A lone arginine stood at the rim of a largely hydrophobic site on the target, an AraC family transcriptional regulator from Eubacteriales. Beside it ran a stretch of mostly helical surface rich in leucine and isoleucine, against which a 79-residue minibinder laid two helices. The structures and binding effects described here, however reasonable they look, were computed and not measured.

Target sequence: MQHLYERVAYLKGLAEGLGINEEKKEGKLLTHIIDVLEDMADAIVELDEQQQELSEYIESVDEDLADVEDELYEDDLDDEDVQYLEIDCPTCGEEVAVDEDLLYNEDVDIICPSCKEVVIASHDDCCDEDCCCHDDDCEDKE

Starting binder: SPPSAEELAKQARKLELLREALLILANSMELLIRILEARRRRMAGESPYAREEIRMYTEAFARNVDLMIEIVEKMAALD

The predicted pose of the binder on its target:
Amino acid sequence: MQHLYERVAYLKGLAEGLGINEEKKEGKLLTHIIDVLEDMADAIVELDEQQQELSEYIESVDEDLADVEDELYEDDLDDEDVQYLEIDCPTCGEEVAVDEDLLYNEDVDIICPSCKEVVIASHDDCCDEDCCCHDDDCEDKE
Amino acid sequence: SPPSAEELAKQARKLELLREALLILANSMELLIRILEARRRRMAGESPYAREEIRMYTEAFARNVDLMIEIVEKMAALD
């Protein structure tokens, strides 16, 4: 596409620079022919630009979809590609290896596999007056 | 004052160049139509080769631009 645009711009500049005389019938007709050809070339370039923009958008959506698919299929590959954080269970004191991606997922509680207490609640800001701020605090605040 | 034989020959060559320019334009219009059809087929998923067809016709269109450049040069040389 860049070559087509450049060639058409060269053609138009050449016709003007070489003195194709629009005052004569032959020059006038040739100038109109060049103008129509240029319009067709501009349409081709514009169509290619629109398709390139669409392809870039689709590629961005495909990347986002691949990220979601990796999260859905991660059960098979957890140990190889996942960053683990070690945090201490506040209830039993055992180290719990937690998938870093789950720490950022506010929909999921992190539960200690040993004592089955909540290590990290699904909401990071435990902010109402009745809510426990830590996993072992929810017993009897009434 | 009547035109010389040289002036009549120049006029005939200019008309021949214009005739060639019109044939190039007509072929270029056909190429544009083929590009639009190939683009439609690509968007509809009807042909795995539509992208290559668009490239091929676009290259042919670019060659027609080169031919038009030659016509402009020849027309200017007659003046």
């Amino acid at each position: 596409m860049q070559h087509l645009y450049e060639r058409v711009a060269y053609l138009k500049g050449l016709a003007e620079g070489l003195g194709i005389n629009e005052e004569k019938k032959e020059g006038k007709l040739l100038t109109h022919i060049i103008d129509v050809l240029e319009d067709m070339a501009d349409a081709i370039v514009e169509l290619d630009e629109q398709q390139q923009e669409l392809s870039e958008y689709i590629e961005s959506v495909d990347e986002d979809l691949a990220d979601v698919e990796d999260e859905l299929y991660e059960d098979d590959l957890d140990d190889e590609d996942v960053q683990y954080l070690e945090i201490d269970c506040p209830t039993c004191g055992e180290e719990v290896a937690v998938d870093e991606d789950l720490l950022y997922n506010e929909d999921v509680d992190i539960i200690c596999p040993s004592c089955k207490e909540v290590v990290i609640a699904s909401h990071d800001d435990c902010c109402d007056e009745d809510c426990c701020c830590h996993d072992d605090d929810c017993e009897d605040k009434e | 004052s009547p035109p010389s034989a040289e002036e009549l020959a120049k006029q005939a060559r200019k008309l021949e160049l214009l005739r060639e320019a019109l044939l190039i334009l007509a072929n270029s219009m056909e190429l544009l139509i083929r590009i639009l059809e190939a683009r439609r087929r690509r968007m509809a998923g009807e042909s795995p080769y539509a992208r290559e067809e668009i490239r091929m016709y676009t290259e042919a269109f670019a060659r027609n631009v080169d031919l038009m450049i030659e016509i402009v040069e020849k027309m200017a040389a007659l003046d």

That arginine, target R7, formed a salt bridge with binder D66. Every mutation was made in the binder, and each variant was compared with the working design, meaning the best one up to that point.

## Variant 1: D79Q

The binder's last residue, D79, only grazed target K24. With glutamine there, the binder was predicted to bind better, and this became the working design. Q79 brushed target L18, too lightly to explain the gain. Removing a negative charge may have helped against this acidic target.

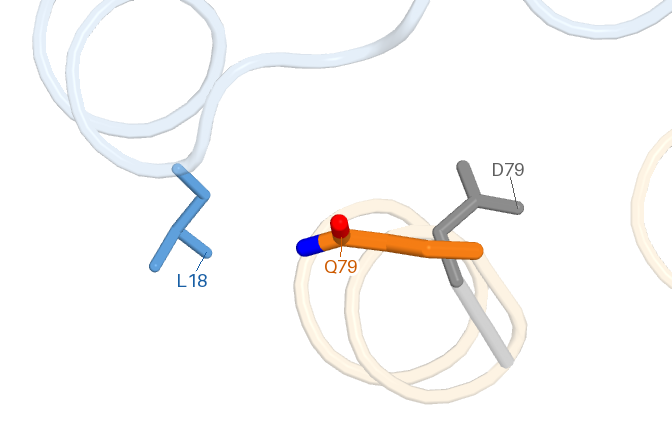
D79Q near target L18, with the old binder laid onto the new pose, the old side chain gray, the new one orange and target residues blue. Only one of the repeated predictions is pictured each time, with dashes for its possible hydrogen bonds; the discussion ignores those that don't recur across predictions.

## Variant 2: R39N

In the binder's first helix, R39 lay against target L47 and hydrogen-bonded to Q50. Asparagine was predicted to be neutral and was not adopted. N39 kept the L47 contact without the hydrogen bond, which suggested that the bond had contributed little.

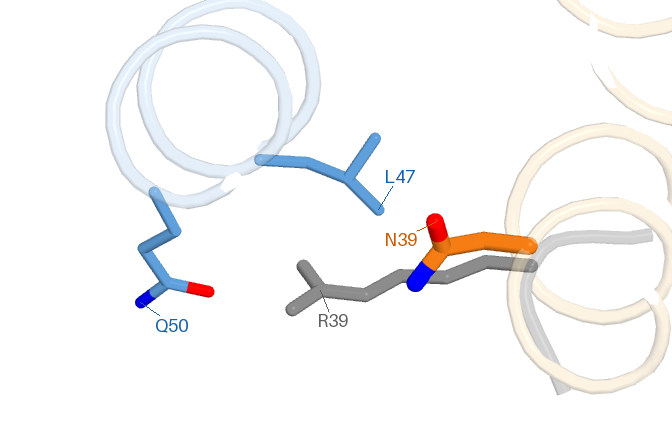
R39N beside target L47 and Q50.

## Variant 3: M68W

M68, in the binder's second helix, nestled among target L11, I33 and L37. Predicted affinity fell sharply with tryptophan, so methionine stayed. The variant could not be placed reliably on the target. A rigid double ring was probably too bulky for a space that a flexible chain had filled.

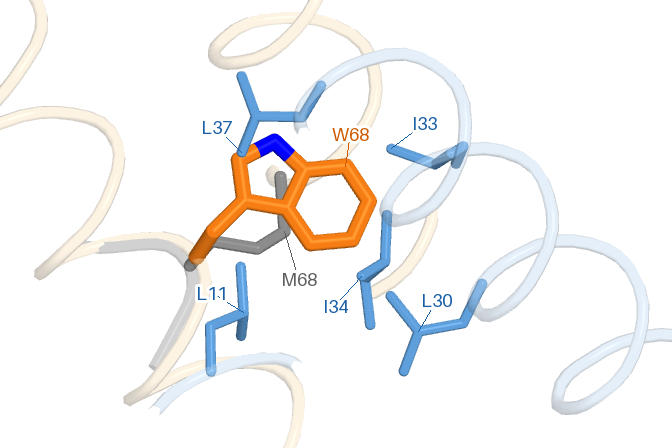
M68W laid onto the earlier design's pose, among target L11, L30, I33, I34 and L37.

## Variant 4: A21I

The methyl group of A21, in the first helix, rested on target I33. The isoleucine variant was far less likely to bind, by the model, and was dropped. Its bound arrangement was uncertain, but a larger side chain may have held the binder and target helices apart.

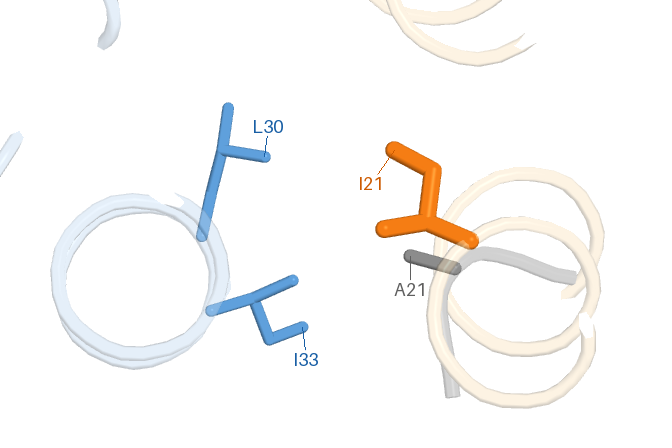
A21I opposite target L30 and I33.

## Variant 5: L25F

One turn along, binder L25 touched target I33, V36, L37 and M40. Phenylalanine underperformed badly in silico, and leucine was retained. No dependable model of the complex emerged. Both residues are hydrophobic, so the likely difficulty was the broad, stiff shape of the ring.

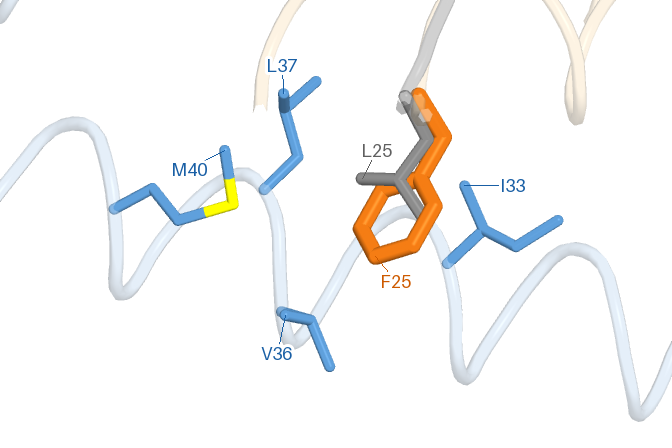
L25F with target I33, V36, L37 and M40.

## Variant 6: T58M

T58, in the second helix, contacted target M1. The methionine variant was predicted to bind worse and was set aside. M58 still touched M1 and also reached target I44 and D48, so the added contacts did not explain the loss. Placing a nonpolar chain beside the D48 carboxylate may have carried a cost.

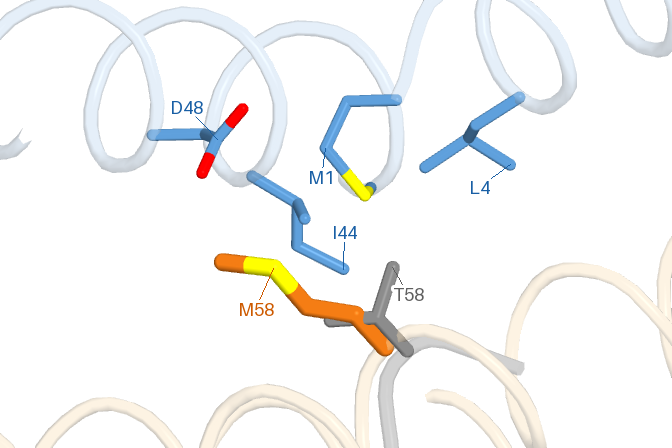
T58M among target M1, L4, I44 and D48.

## Variant 7: M75E

Near the end of the second helix, M75 leaned on target I20 and L30. Glutamate was predicted to be strongly deleterious and was not kept. The model settled on no trustworthy placement. Burying a carboxylate between aliphatic side chains would strip away its water without offering a polar partner, a plausible cause.

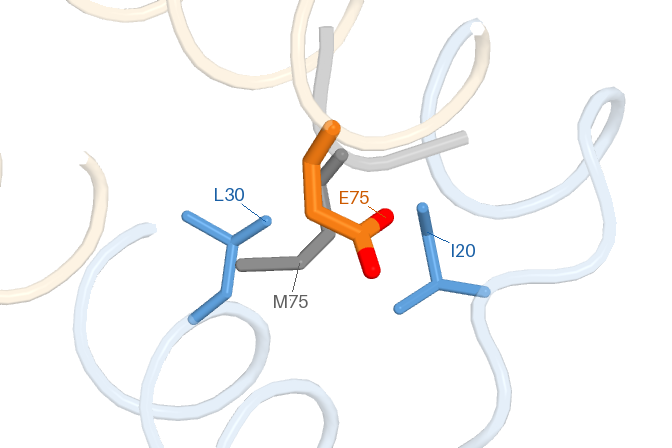
M75E next to target I20 and L30.

## Variant 8: A44S

A44, late in the first helix, had no consistent contact with the target. Serine left predicted affinity about level, and the working design stood. S44 likewise stayed clear of the interface, presumably the reason it mattered so little. Elsewhere, binder M68 picked up target I34 without evident benefit.

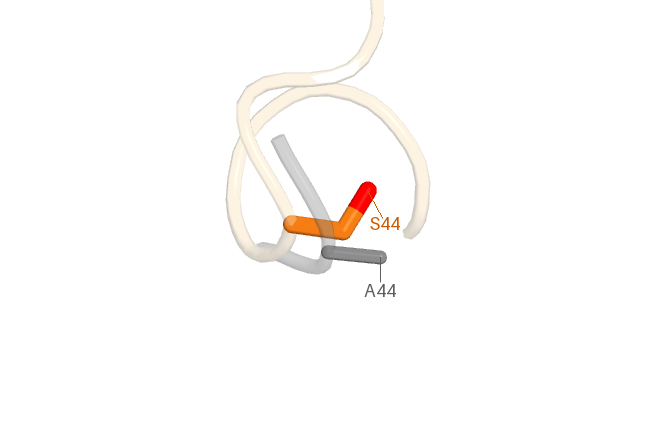
A44S, with no target residue close enough to be drawn.

## Variant 9: A76V

Binder A76 sat against target L18 at the end of the second helix. With valine, the design was predicted to bind much worse, so alanine remained. The new contacts could not be assigned with confidence. Extra bulk at a point of close approach was a likely cause.

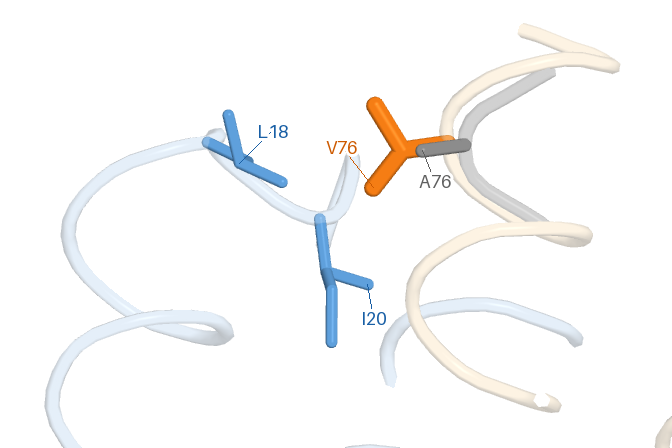
A76V near target L18 and I20.

## Variant 10: M75F

Phenylalanine replaced the binder methionine that contacted target I20 and L30. This variant outperformed the working design in silico and took its place, carrying D79Q/M75F. F75 preserved both contacts and extended to target E26 and G27. Glycine has no side chain, so G27 probably left a hollow that the flat, nonpolar ring could cover.

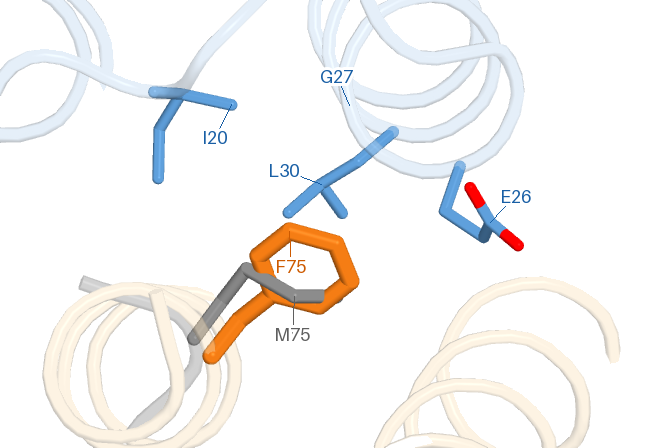
M75F with target I20, E26, G27 and L30.

## Variant 11: Q79S

In the new working design, Q79 lay against target I20 and hydrogen-bonded to the backbone of G19 and N21. Predicted affinity fell with serine, and glutamine was kept. S79 made no lasting contact with the target. Although serine can form hydrogen bonds, it was apparently too short to reach this loop.

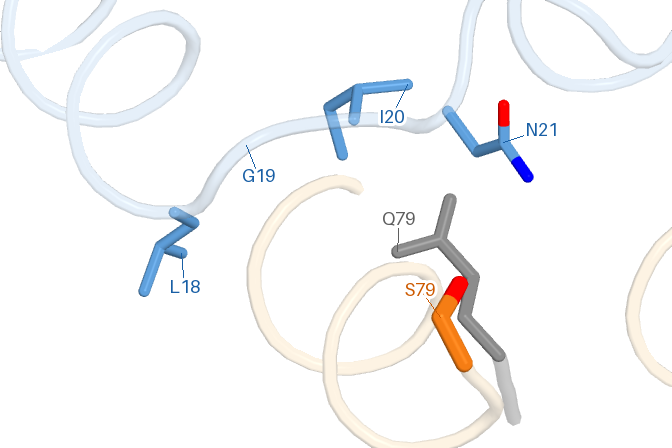
Q79S beside target L18, G19, I20 and N21.

## Variant 12: L25V

Valine shortened the binder side chain that spanned target I33, V36, L37 and M40. The mutation was predicted to be neutral and was not carried forward. V25 only skimmed the same residues. Set beside L25F, this suggested that the position tolerated loose packing far more readily than an aromatic ring.

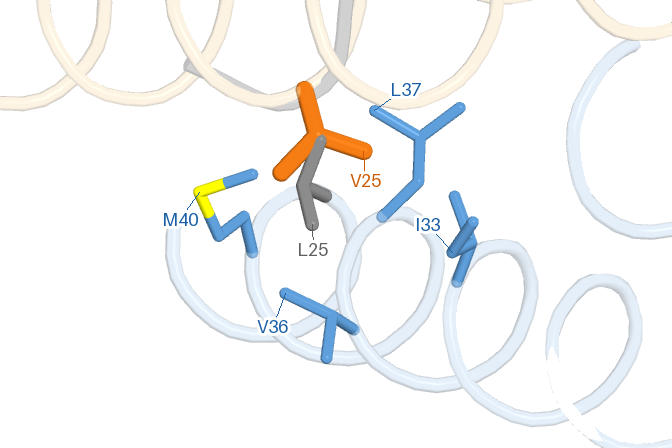
L25V facing target I33, V36, L37 and M40.

## Variant 13: R39H

Binder R39 now rested against target L47 and Q51. Histidine was predicted to be beneficial, and the working design became R39H/M75F/D79Q. H39 held both contacts and added a hydrogen bond to Q51. Its compact ring may have combined packing and polar contact better than either arginine or asparagine.

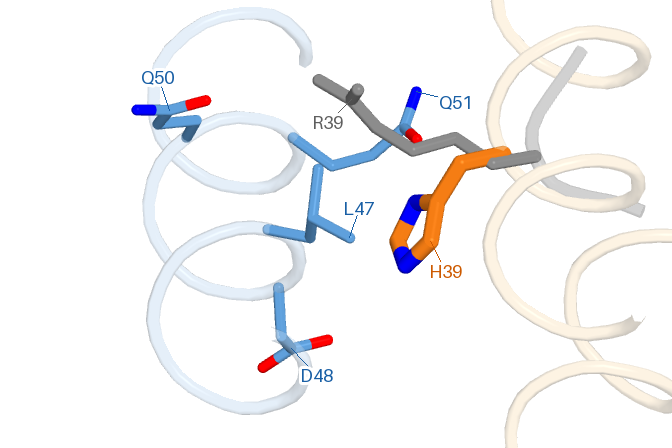
R39H with target L47, D48, Q50 and Q51.

## Variant 14: F75V

The ring of binder F75 covered target I20, E26, G27 and L30. Valine made the design less likely to bind, by the model, so phenylalanine stayed. V75 reached only I20 and L30, and binder V72 lost touch with target I34. The position seemed to reward reach as well as nonpolar character.

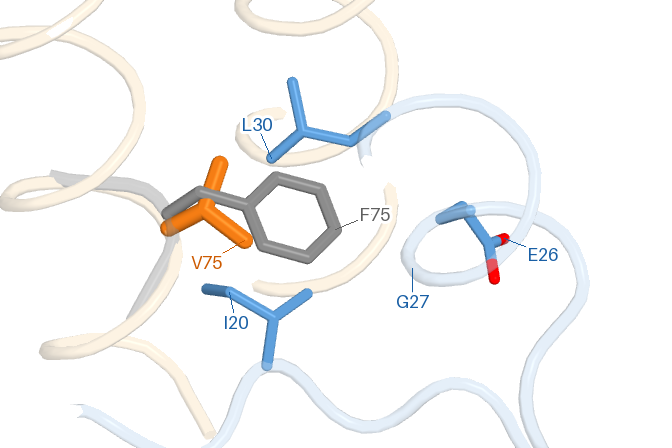
F75V among target I20, E26, G27 and L30.

## Variant 15: A76M

Methionine took the place of the binder alanine that touched target L18. Predicted affinity fell steeply, and the variant was discarded. M76 contacted target L14 and G19 instead. Binder V72 lost target A15 and binder E73 lost target L14, while binder A62 gained target L4. These changes hinted that the larger residue had shifted the helix. Together with A76V, the result pointed to a size limit that flexibility could not overcome.

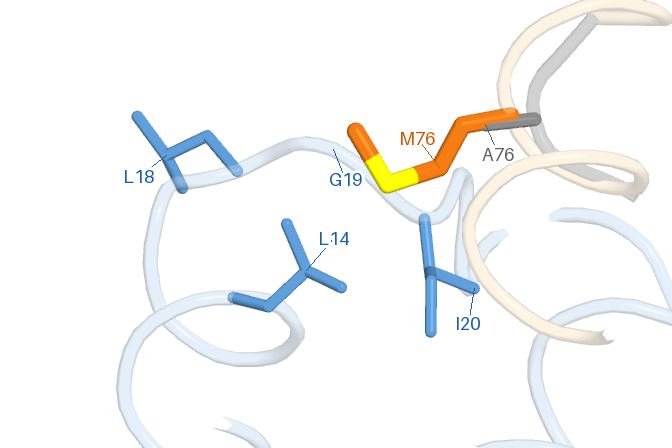
A76M near target L14, L18, G19 and I20.

## Variant 16: A21Q

Binder A21, which lay against target I33, became glutamine. The variant underperformed by a wide margin in silico and was not kept. Q21 touched target L30 and I33 and even hydrogen-bonded to the L30 backbone. However, binder M68 lost target I33, and binder V72 lost target I20 and I34. As suspected for isoleucine, the larger residue probably acted as a wedge, here making local contacts at the expense of the other helix.

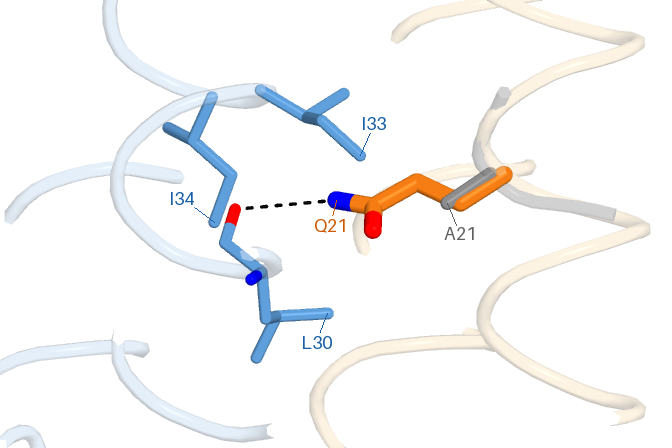
A21Q with target L30, I33 and I34, the old binder laid onto the new pose.

## Variant 17: L25R

Arginine introduced a charge where binder L25 met target I33, V36, L37 and M40. The design was predicted to bind about as well as before, and leucine stayed. R25 retained I33 and V36, while binder F61 lost target L37. Arginine's flexible stem could presumably pack while its charged tip turned toward water, a way out that phenylalanine lacked.

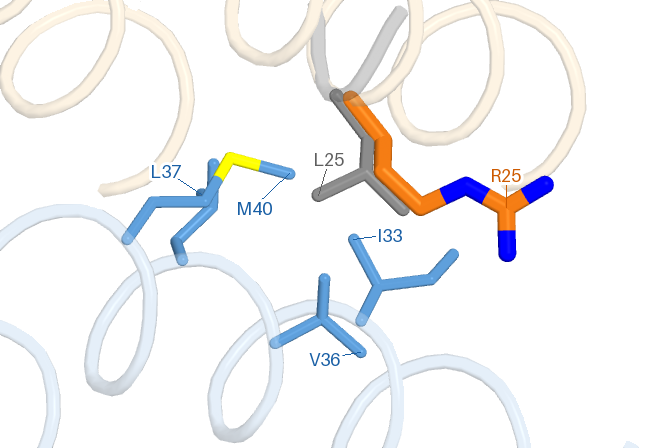
L25R alongside target I33, V36, L37 and M40.

## Variant 18: L32F

L32, in the first helix, contacted target M40 and I44. Predicted affinity hardly moved with phenylalanine, leaving the working design unchanged. F32 added target A43, and binder V65 gained target L37. Meanwhile, binder L25 lost target M40, and binder H39 lost its hydrogen bond to target Q51. The gains and losses may have cancelled.

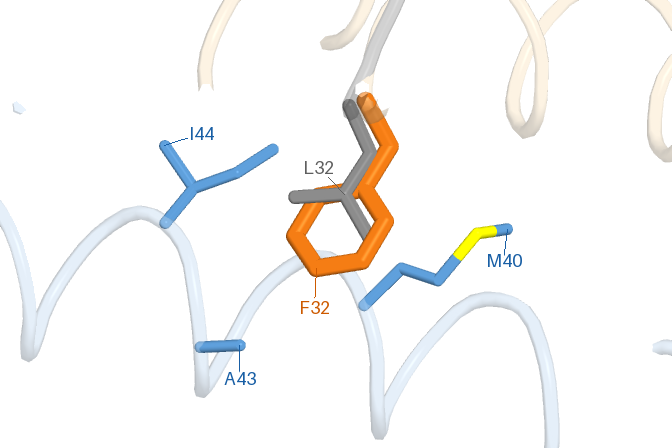
L32F against target M40, A43 and I44.

## The final design

The best design overall was variant 13, carrying R39H/M75F/D79Q. It was predicted to bind far better than the starting binder, and its interface was modelled with confidence.

Final binder: SPPSAEELAKQARKLELLREALLILANSMELLIRILEAHRRRMAGESPYAREEIRMYTEAFARNVDLMIEIVEKFAALQ

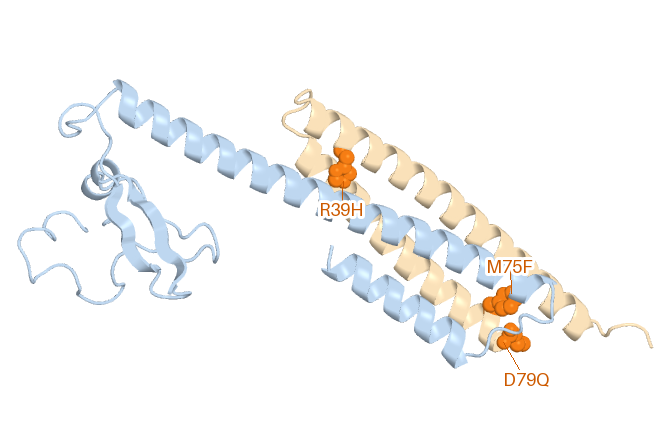
The whole final complex, with the target pale blue, the binder pale orange and the side chains changed by R39H/M75F/D79Q as orange spheres.

## What the predictions favored

The modelled interface rested on a hydrophobic face spread over both binder helices. In the first, L18, A21, L22, L25, M29, L32, I35 and L36 followed the target helix from E26 to L47. In the second, F61, V65, M68, I69 and V72 covered target residues including L4, L11, L14 and L37. At the edges, binder D66 paired with target R7 and binder Q11 hydrogen-bonded to target E26. Most of these positions were never mutated, so their importance was inferred from contacts alone.

Where binder positions were varied, the predictions favored a large nonpolar ring at 75, over target I20, G27 and L30. They preferred histidine at 39, beside target L47 and Q51, and glutamine at 79, uncharged and long enough to reach the backbone of the target loop. Alanine was favored at both 21 and 76, flexible methionine at 68, and threonine over methionine at 58. Position 25 accepted leucine, valine or arginine, and position 32 accepted leucine or phenylalanine.

The predictions weighed most heavily against larger side chains at 21 and 76, bulky rings at 25 and 68, and a negative charge at 75. Added bulk appeared to pay only where the target had room for it and the rest of the interface could stay in place.